# Reading a nanobody interface with a bacterial integrase

The target is an integrase from Phyllobacteriaceae, possibly a single domain of it: MAFEGLKLVAAPKQAPTDPASKRRQRLIMQIDHQLYMAEPENVGRKFRGRWWTIDLDGKPTLSIKYGKVPLELAKGKHAIACSDMTGVVDALKKAREAAIEGTFDSQLTVVSEQVRARFKKGR

The starting binder is a 117-residue nanobody (VHH): QLQLVESGGGLVQAGGSMRLSCAASGSITDYIMGWHRQAPGKQRELVAAIKGDRIKYDDSVKGRFTISRDNTKNTVYLQMNSLKVEDTAVYYCARGGAGGYPGWKYWGQGTQVTVSS

In silico complex, binder last:
């Protein structure tokens, strides 16, 4: 008897996920992928879609993105100047906390609608 | 491992010209390339950097030095004109890392440039 002695129950019913929650989850997953790419063993690998670029001084500049669109981090500010990769990782962790708290939710709705409008035009 | 080999250094009179070359054992396309120098008793300093069409020079060499690259030969150059005794240093070629790697990952062994008065 494979399950003898165990209390067997029905699977718990899961609540539906609304579109705003899905957008937030997508941003968080994208941040986690950036953190993976920023690990010391991964930072030099050939990945597409990194959110940071290295300037001529060798220093990284990071953007937090949804799709291809940089999110506004403060009024008129869409990037973070970092001293090194430790700064990039710290900034990504702070962006992750902000995403969990819903800081970007209104922007995610706006960006999502703009992307749909461009796609529907087919231009 | 990528190797960088500098050449073209030597002794030159003040006011003269010299061209340094840096041959890479692999691709330099899409990477930051730079020349650094270290004078006796001083810290190594960036002289010039290039990535694609973007170029940066140290203020002390602007108008006198020109960085360029030949991606088909995996070679970067430093043309040095109007040389001064203060330009005397060991000159190092450097390349950035792949992907998102910050700073300078690979360095040459250096070539001595001596400017005599």
């Amino acid at each position: 008897m494979a399950f003898e002695g165990l209390k067997l129950v029905a699977a718990p019913k899961q609540a539906p996920t609304d579109p705003a929650s899905k957008r937030r989850q997508r941003l968080i997953m994208q941040i986690d992928h950036q953190l993976y790419m920023a690990e010391p063993e991964n930072v030099g690998r050939k990945f597409r879609g990194r959110w940071w670029t290295i300037d001529l001084d060798g220093k990284p500049t990071l953007s937090i993105k949804y799709g291809k669109v940089p999110l506004e981090l403060a009024k008129g500010k869409h990037a973070i100047a970092c001293s090194d990769m430790t700064g990039v990782v710290d900034a990504l962790k702070k962006a992750r906390e902000a995403a969990i708290e819903g800081t970007f939710d209104s922007q995610l709705t706006v960006v999502s609608e703009q992307v749909r409008a461009r796609f529907k035009k087919g231009r | 491992q990528l190797q960088l080999v500098e050449s073209g250094g030597g002794l030159v009179q003040a006011g003269g010209s010299m061209r340094l070359s840096c041959a890479a054992s692999g691709s330099i396309t899409d990477y930051i390339m730079g020349w650094h120098r270290q004078a006796p008793g001083k810290q190594r300093e960036l002289v010039a950097a290039i990535k694609g069409d973007r170029i940066k020079y140290d203020d002390s060499v602007k108008g006198r030095f020109t960085i360029s690259r030949d991606n088909t030969k995996n070679t970067v150059y430093l043309q040095m004109n109007s040389l001064k005794v203060e330009d005397t240093a060991v000159y190092y070629c450097a390349r950035g890392g792949a992907g998102g790697y910050p700073g300078w990952k690979y360095w040459g062994q250096g070539t001595q440039v001596t400017v005599s008065s």

The site on the target comprises strand residues W52, I54, D55, G58 and P60, loop residues V43 to K46, R50, L56 and D57, and M85 in a helix. Numbering runs sequentially along each chain, without an antibody scheme.

All structures and outcomes here are computed, and none is measured. Each candidate makes an edit to the incumbent, the best design so far.

## The binder's CDR2

Q: The starting design has no reliable pose on the target, so its contacts are unknown. What does K56N in CDR2 do?

A: Predicted affinity decreases. The candidate cannot be placed reliably either, so no contact explains the loss.

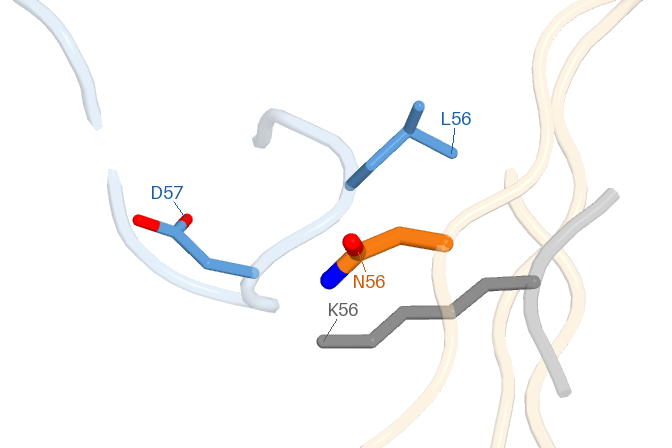
K56N is shown with the old side chain gray, the new one orange, and target L56 and D57 blue. The close-ups each come from a single predicted structure, whose polar contacts are dashed; the text counts only contacts that most of the models share.

Q: The binder's A49 likewise has no known partners. How does the much bulkier A49W fare?

A: It is expected to hurt. The pose stays uncertain, and crowding by the indole ring is only a guess.

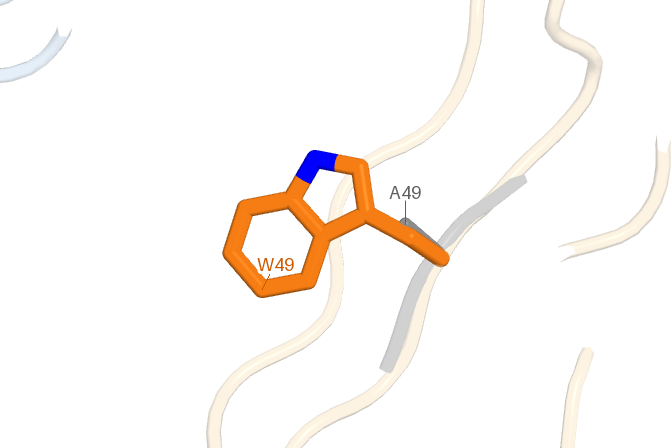
A49W is shown with the old binder laid onto the new pose and no target residue close enough to draw.

Q: What about K56Y, which swaps the unplaced lysine for an aromatic ring?

A: Predicted affinity is lower, still without a trustworthy pose. Both asparagine and tyrosine remove a positive charge, which may be their shared cost.

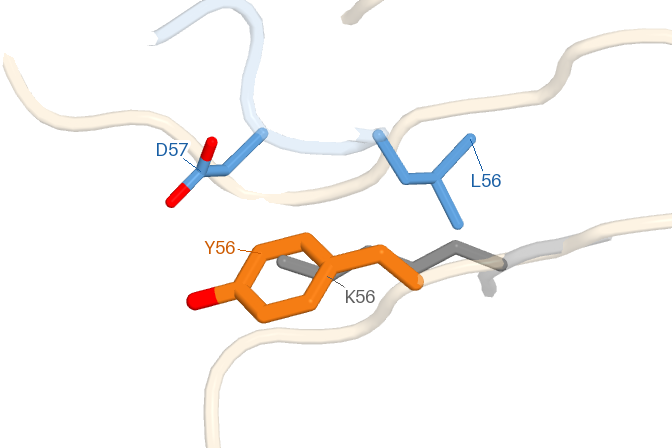
K56Y appears beside target L56 and D57.

Q: K51R keeps the charge of another lysine whose contacts are unknown. What follows?

A: Predicted affinity is essentially unchanged, and the starting design remains the incumbent. The pose is unresolved, though one long, basic side chain plausibly stands in for another.

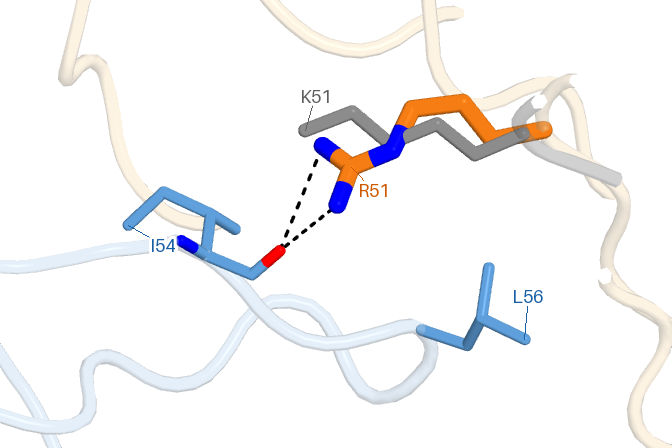
K51R appears with target I54 and L56.

## CDR3, CDR2 and the target's loops

Q: In CDR3, G99 has neither a side chain nor any known contact. What does G99N do?

A: Predicted affinity increases greatly, and this candidate becomes the incumbent. A credible pose now emerges. N99 hydrogen-bonds to the backbone of target G44 and rests against target G44, R45 and K46, while its own backbone hydrogen-bonds to target R50. The short amide probably anchors CDR3 to this loop.

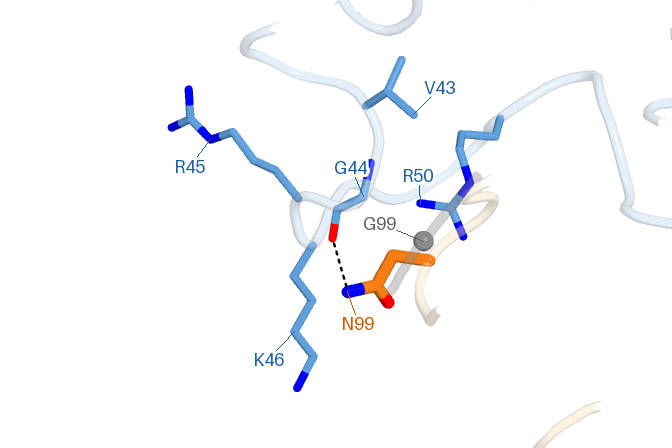
G99N is shown among target V43, G44, R45, K46 and R50.

Q: Next door, the binder's G100 makes a backbone hydrogen bond to target W52. What happens with G100V?

A: The predicted effect is strongly negative, and the pose becomes unreliable. Branched valine may crowd the target strand or forbid a backbone shape that glycine allows.

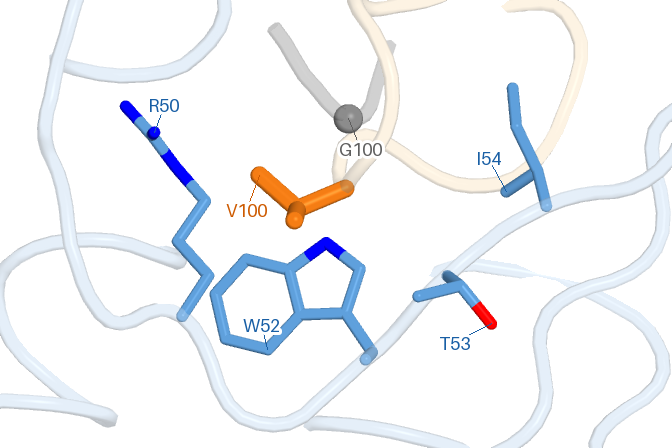
G100V appears with target R50, W52, T53 and I54.

Q: In the incumbent, the binder's K56 lies against target L56 and forms a salt bridge with target D57. How does K56L compare?

A: Predicted affinity is much lower, with no dependable pose. Leucine offers a hydrophobic surface but cannot pair with aspartate. Lost charge is the likely cause, consistent with the asparagine and tyrosine results.

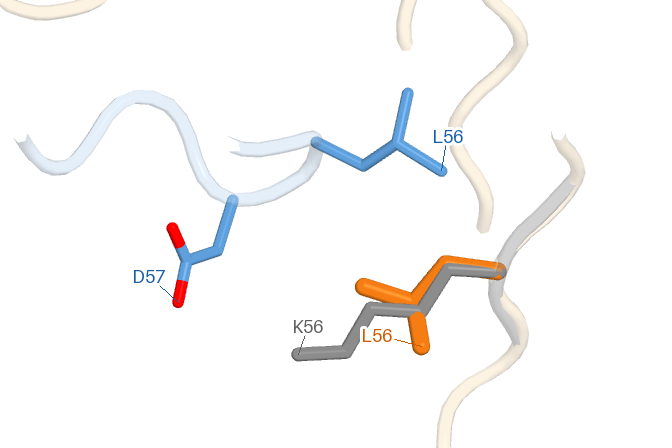
The K56L candidate is laid onto the earlier design's pose, beside target L56 and D57.

Q: The binder's N99 hydrogen-bonds to the backbone of target G44. What does N99D, nearly identical in shape, do?

A: It is computed to be highly unfavorable, and the binder loses its clear placement. Asparagine's amide can donate a hydrogen bond, whereas aspartate's carboxylate cannot and may be repelled by a backbone carbonyl. The basic target residues nearby apparently do not compensate.

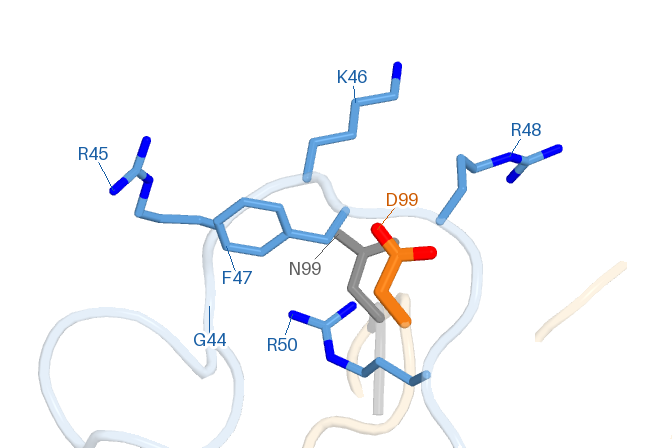
N99D is shown with target G44, R45, K46, F47, R48 and R50.

Q: The binder's Y101 rests on target G44. What comes of trading its ring for an acid, Y101E?

A: The edit is expected to help and is carried forward. E101 sits against target V43, and the binder's P102 gains contact with target I54. An acid may suit a loop that carries target R45 and K46, though no salt bridge appears; removing the ring may also let CDR3 settle.

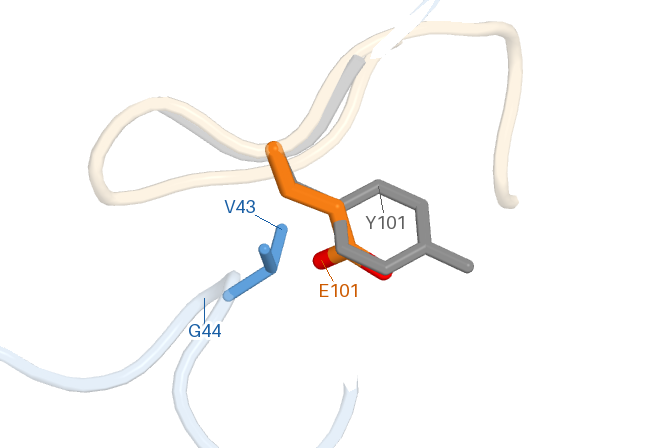
Y101E appears beside target V43 and G44.

Q: Back in CDR2, A49 nestles against target L56. How does the longer, flexible side chain of A49M fare?

A: Predicted affinity decreases sharply, and no convincing pose remains. Taken with the tryptophan result, this suggests room for little more than a methyl group.

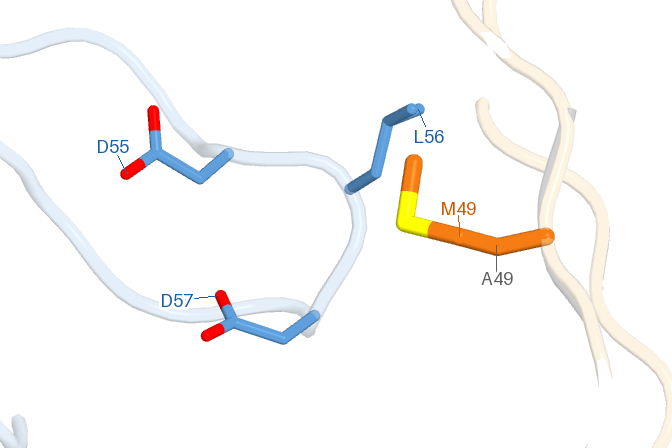
The A49M candidate is laid onto the earlier design's pose, near target D55, L56 and D57.

Q: The binder's E101 touches target V43. What if E101D shortens it by one carbon?

A: Predicted affinity is higher, making this the new incumbent. D101 contacts both V43 and G44 of the target. The shorter side chain seems to fit closer to the loop while keeping the charge.

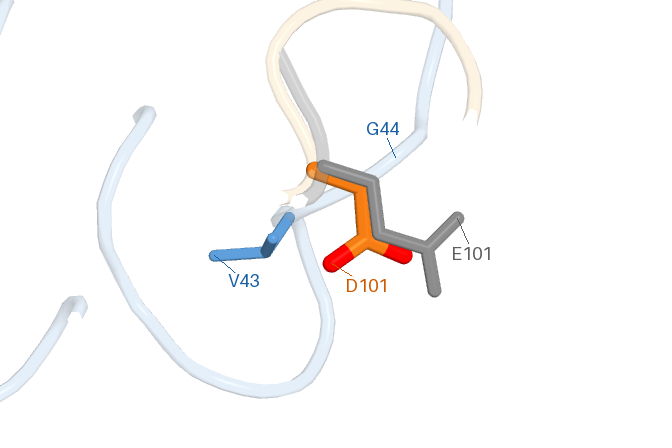
E101D is shown with target V43 and G44.

Q: The binder's N99 lies along target G44 to K46 and hydrogen-bonds to target G44 and R50. What does lengthening its amide side chain with N99Q do?

A: The predicted effect is negative. Q99 only grazes target V43, G44, R45, F47 and R50, and both hydrogen bonds are gone. The binder's W104 gains a hydrogen bond to the backbone of target D57, but D101 loses contact with target G44. The amide apparently needs asparagine's reach.

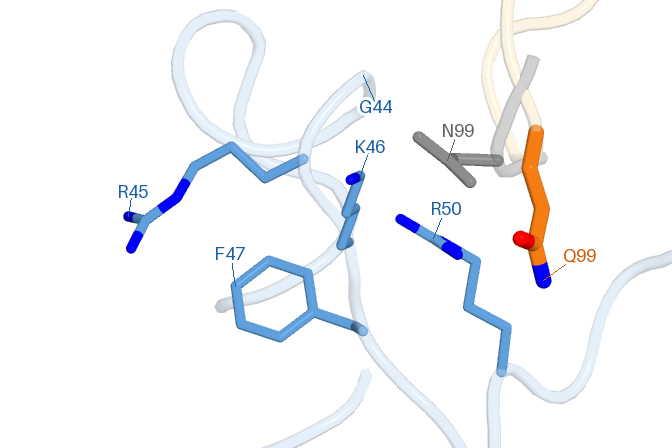
N99Q appears among target G44, R45, K46, F47 and R50.

## Around target L56

Q: A49F puts a phenyl ring where the binder's alanine meets target L56. What is the result?

A: It is expected to hurt badly, and the pose becomes uncertain. Tryptophan, methionine and phenylalanine all lose to alanine, which points to size as the problem.

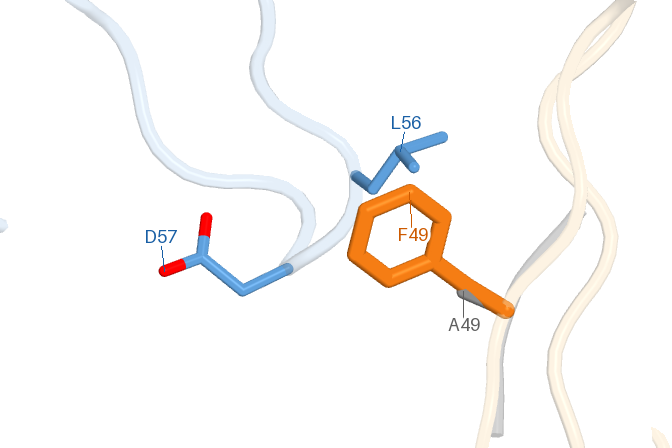
The A49F candidate is laid onto the earlier design's pose, with target L56 and D57.

Q: The binder's K51 only brushes target L56. How does K51F, offering that leucine a hydrophobic partner, compare?

A: Predicted affinity is far lower, and the candidate has no reliable placement. The faint original contact does not explain so large a loss. Since arginine is tolerated in the starting design, charge or flexibility may matter.

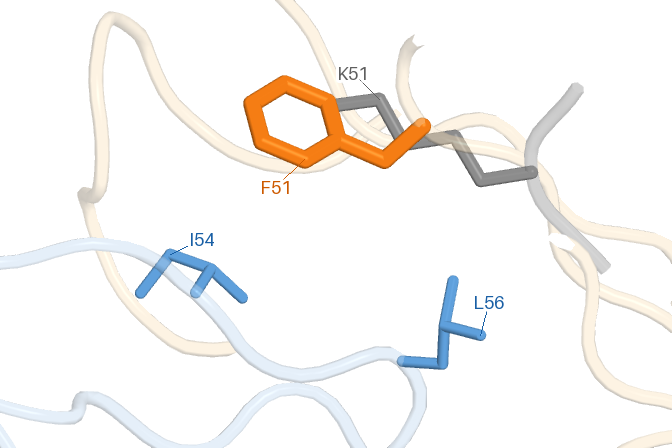
K51F appears with target I54 and L56.

Q: The binder's R54 leans on target L56. What does the charge-preserving R54K do?

A: It is computed to be unfavorable. K54 scarcely reaches target L56, and although the binder's K56 gains packing against target D57, its W104 loses target G58. Arginine's length and flat guanidinium group probably supply a surface that charge alone cannot replace.

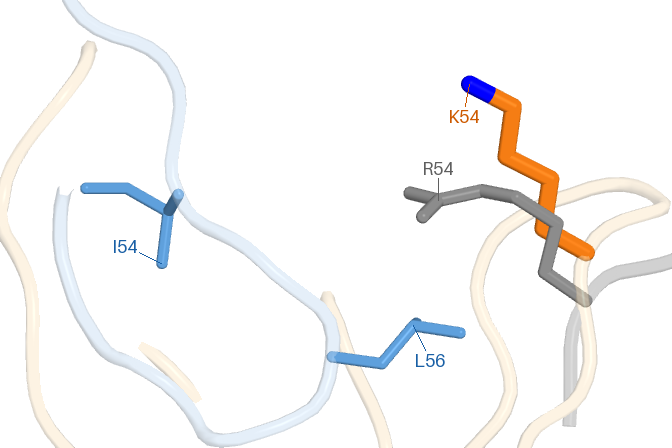
R54K is shown beside target I54 and L56.

## Across the site, from target G44 to L56

Q: N99A trims the binder side chain that lies along target G44, R45 and K46 to a methyl. What follows?

A: Predicted affinity decreases. A99 makes only glancing contact with target V43, R50 and I54, with no hydrogen bonds. The binder's D101 also loses target G44, and its W104 loses target G58, suggesting that asparagine positions the rest of CDR3.

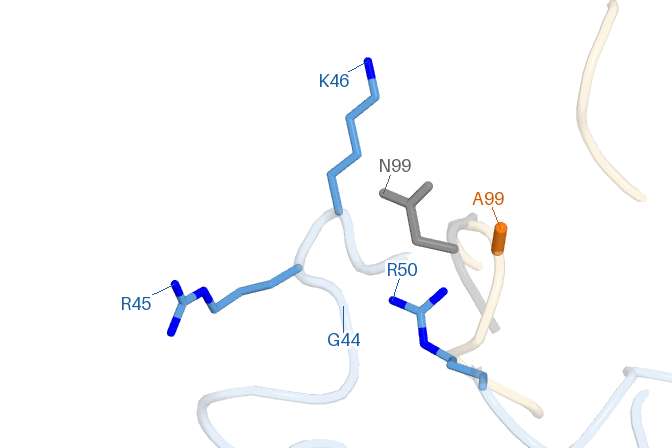
N99A appears with target G44, R45, K46 and R50.

Q: How does R54H fare, putting a compact ring where the binder's arginine meets target L56?

A: The predicted effect is large and negative. H54 hardly touches target L56. The binder's K56 gains packing against target D57, but its W104 loses both D57 and G58 of the target. Histidine is shorter than lysine and mostly neutral, which may explain its greater cost.

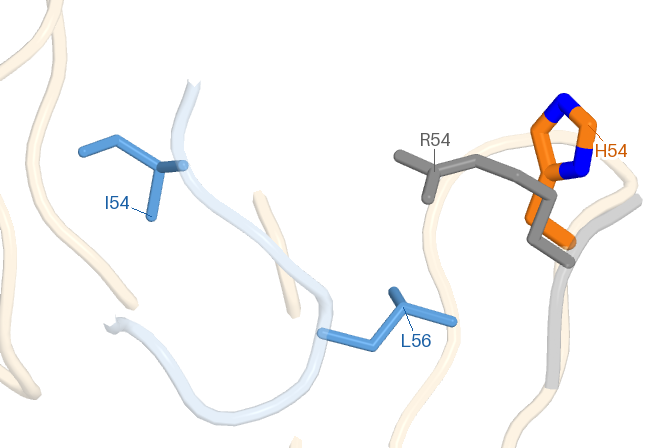
R54H is shown with target I54 and L56.

Q: K51Y places a ring with a polar hydroxyl where the binder's lysine skims target L56. What happens?

A: Predicted affinity decreases steeply, leaving no trustworthy pose to explain why. As with phenylalanine, a rigid, neutral ring seems a poor substitute for a flexible, basic chain.

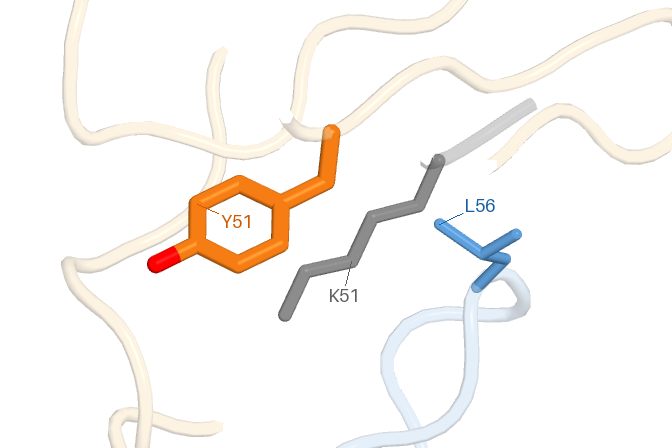
K51Y appears beside target L56.

Q: The binder's D101 sits against target V43 and G44. What does the small, neutral side chain of D101S do?

A: It is expected to hurt. S101 only brushes target V43, G44 and I54. The binder's P102 loses target P60, and its W104 loses target D57 and G58. Being smaller than tyrosine is apparently not enough; aspartate's charge or shape may help seat the loop.

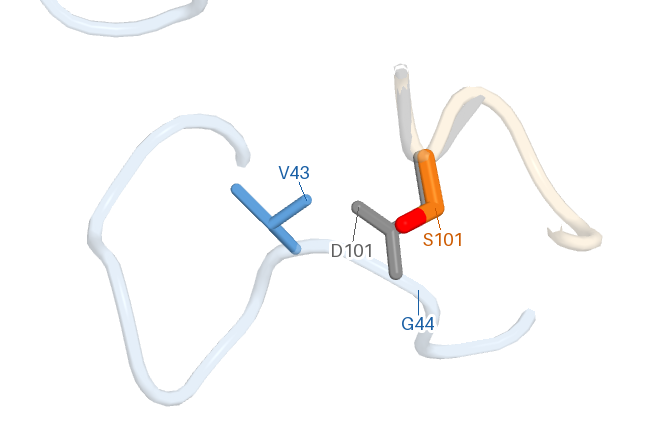
D101S is shown with target V43 and G44.

## The whole interface

The best design carries G99N/Y101D, the latter reached by way of glutamate: QLQLVESGGGLVQAGGSMRLSCAASGSITDYIMGWHRQAPGKQRELVAAIKGDRIKYDDSVKGRFTISRDNTKNTVYLQMNSLKVEDTAVYYCARGGANGDPGWKYWGQGTQVTVSS

Its predicted affinity is far higher than that of the start, and its modelled interface is moderately confident.

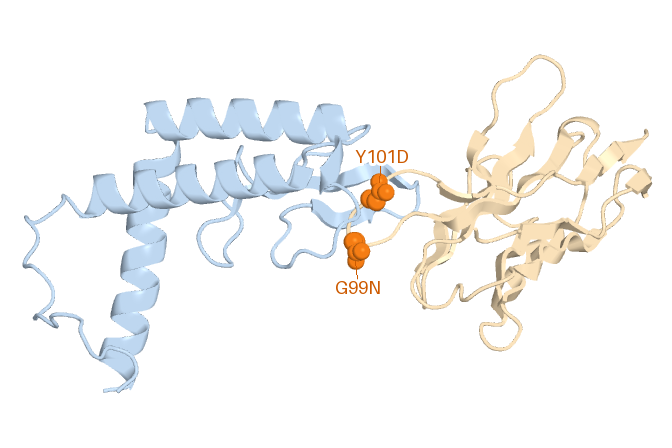
The final complex shows the target in pale blue and the binder in pale orange, with the G99N/Y101D side chains as orange spheres.

In the binder's CDR3, the predictions favor a short, neutral amide at 99, where asparagine bonds to the backbone of target G44 and outranks glycine, aspartate, glutamine and alanine. They favor glycine over valine at 100, beside target W52, and a short acid at 101, against target V43 and G44.

Other binder contacts are modelled but untested by edits. P102 meets target I54, P60 and M85, G103 shares a backbone hydrogen bond with target G58, and W104 covers target D57 and G58. I32 in CDR1 touches target I54 and L56, and framework L46 touches target D57.

In CDR2, which gathers around target L56, the predictions favor a small alanine at 49, a flexible basic residue at 51, arginine's reach at 54, and lysine at 56 to pair with target D57. They argue against bulk at 49, aromatic rings at 51, shorter side chains at 54 and loss of the positive charge at 56.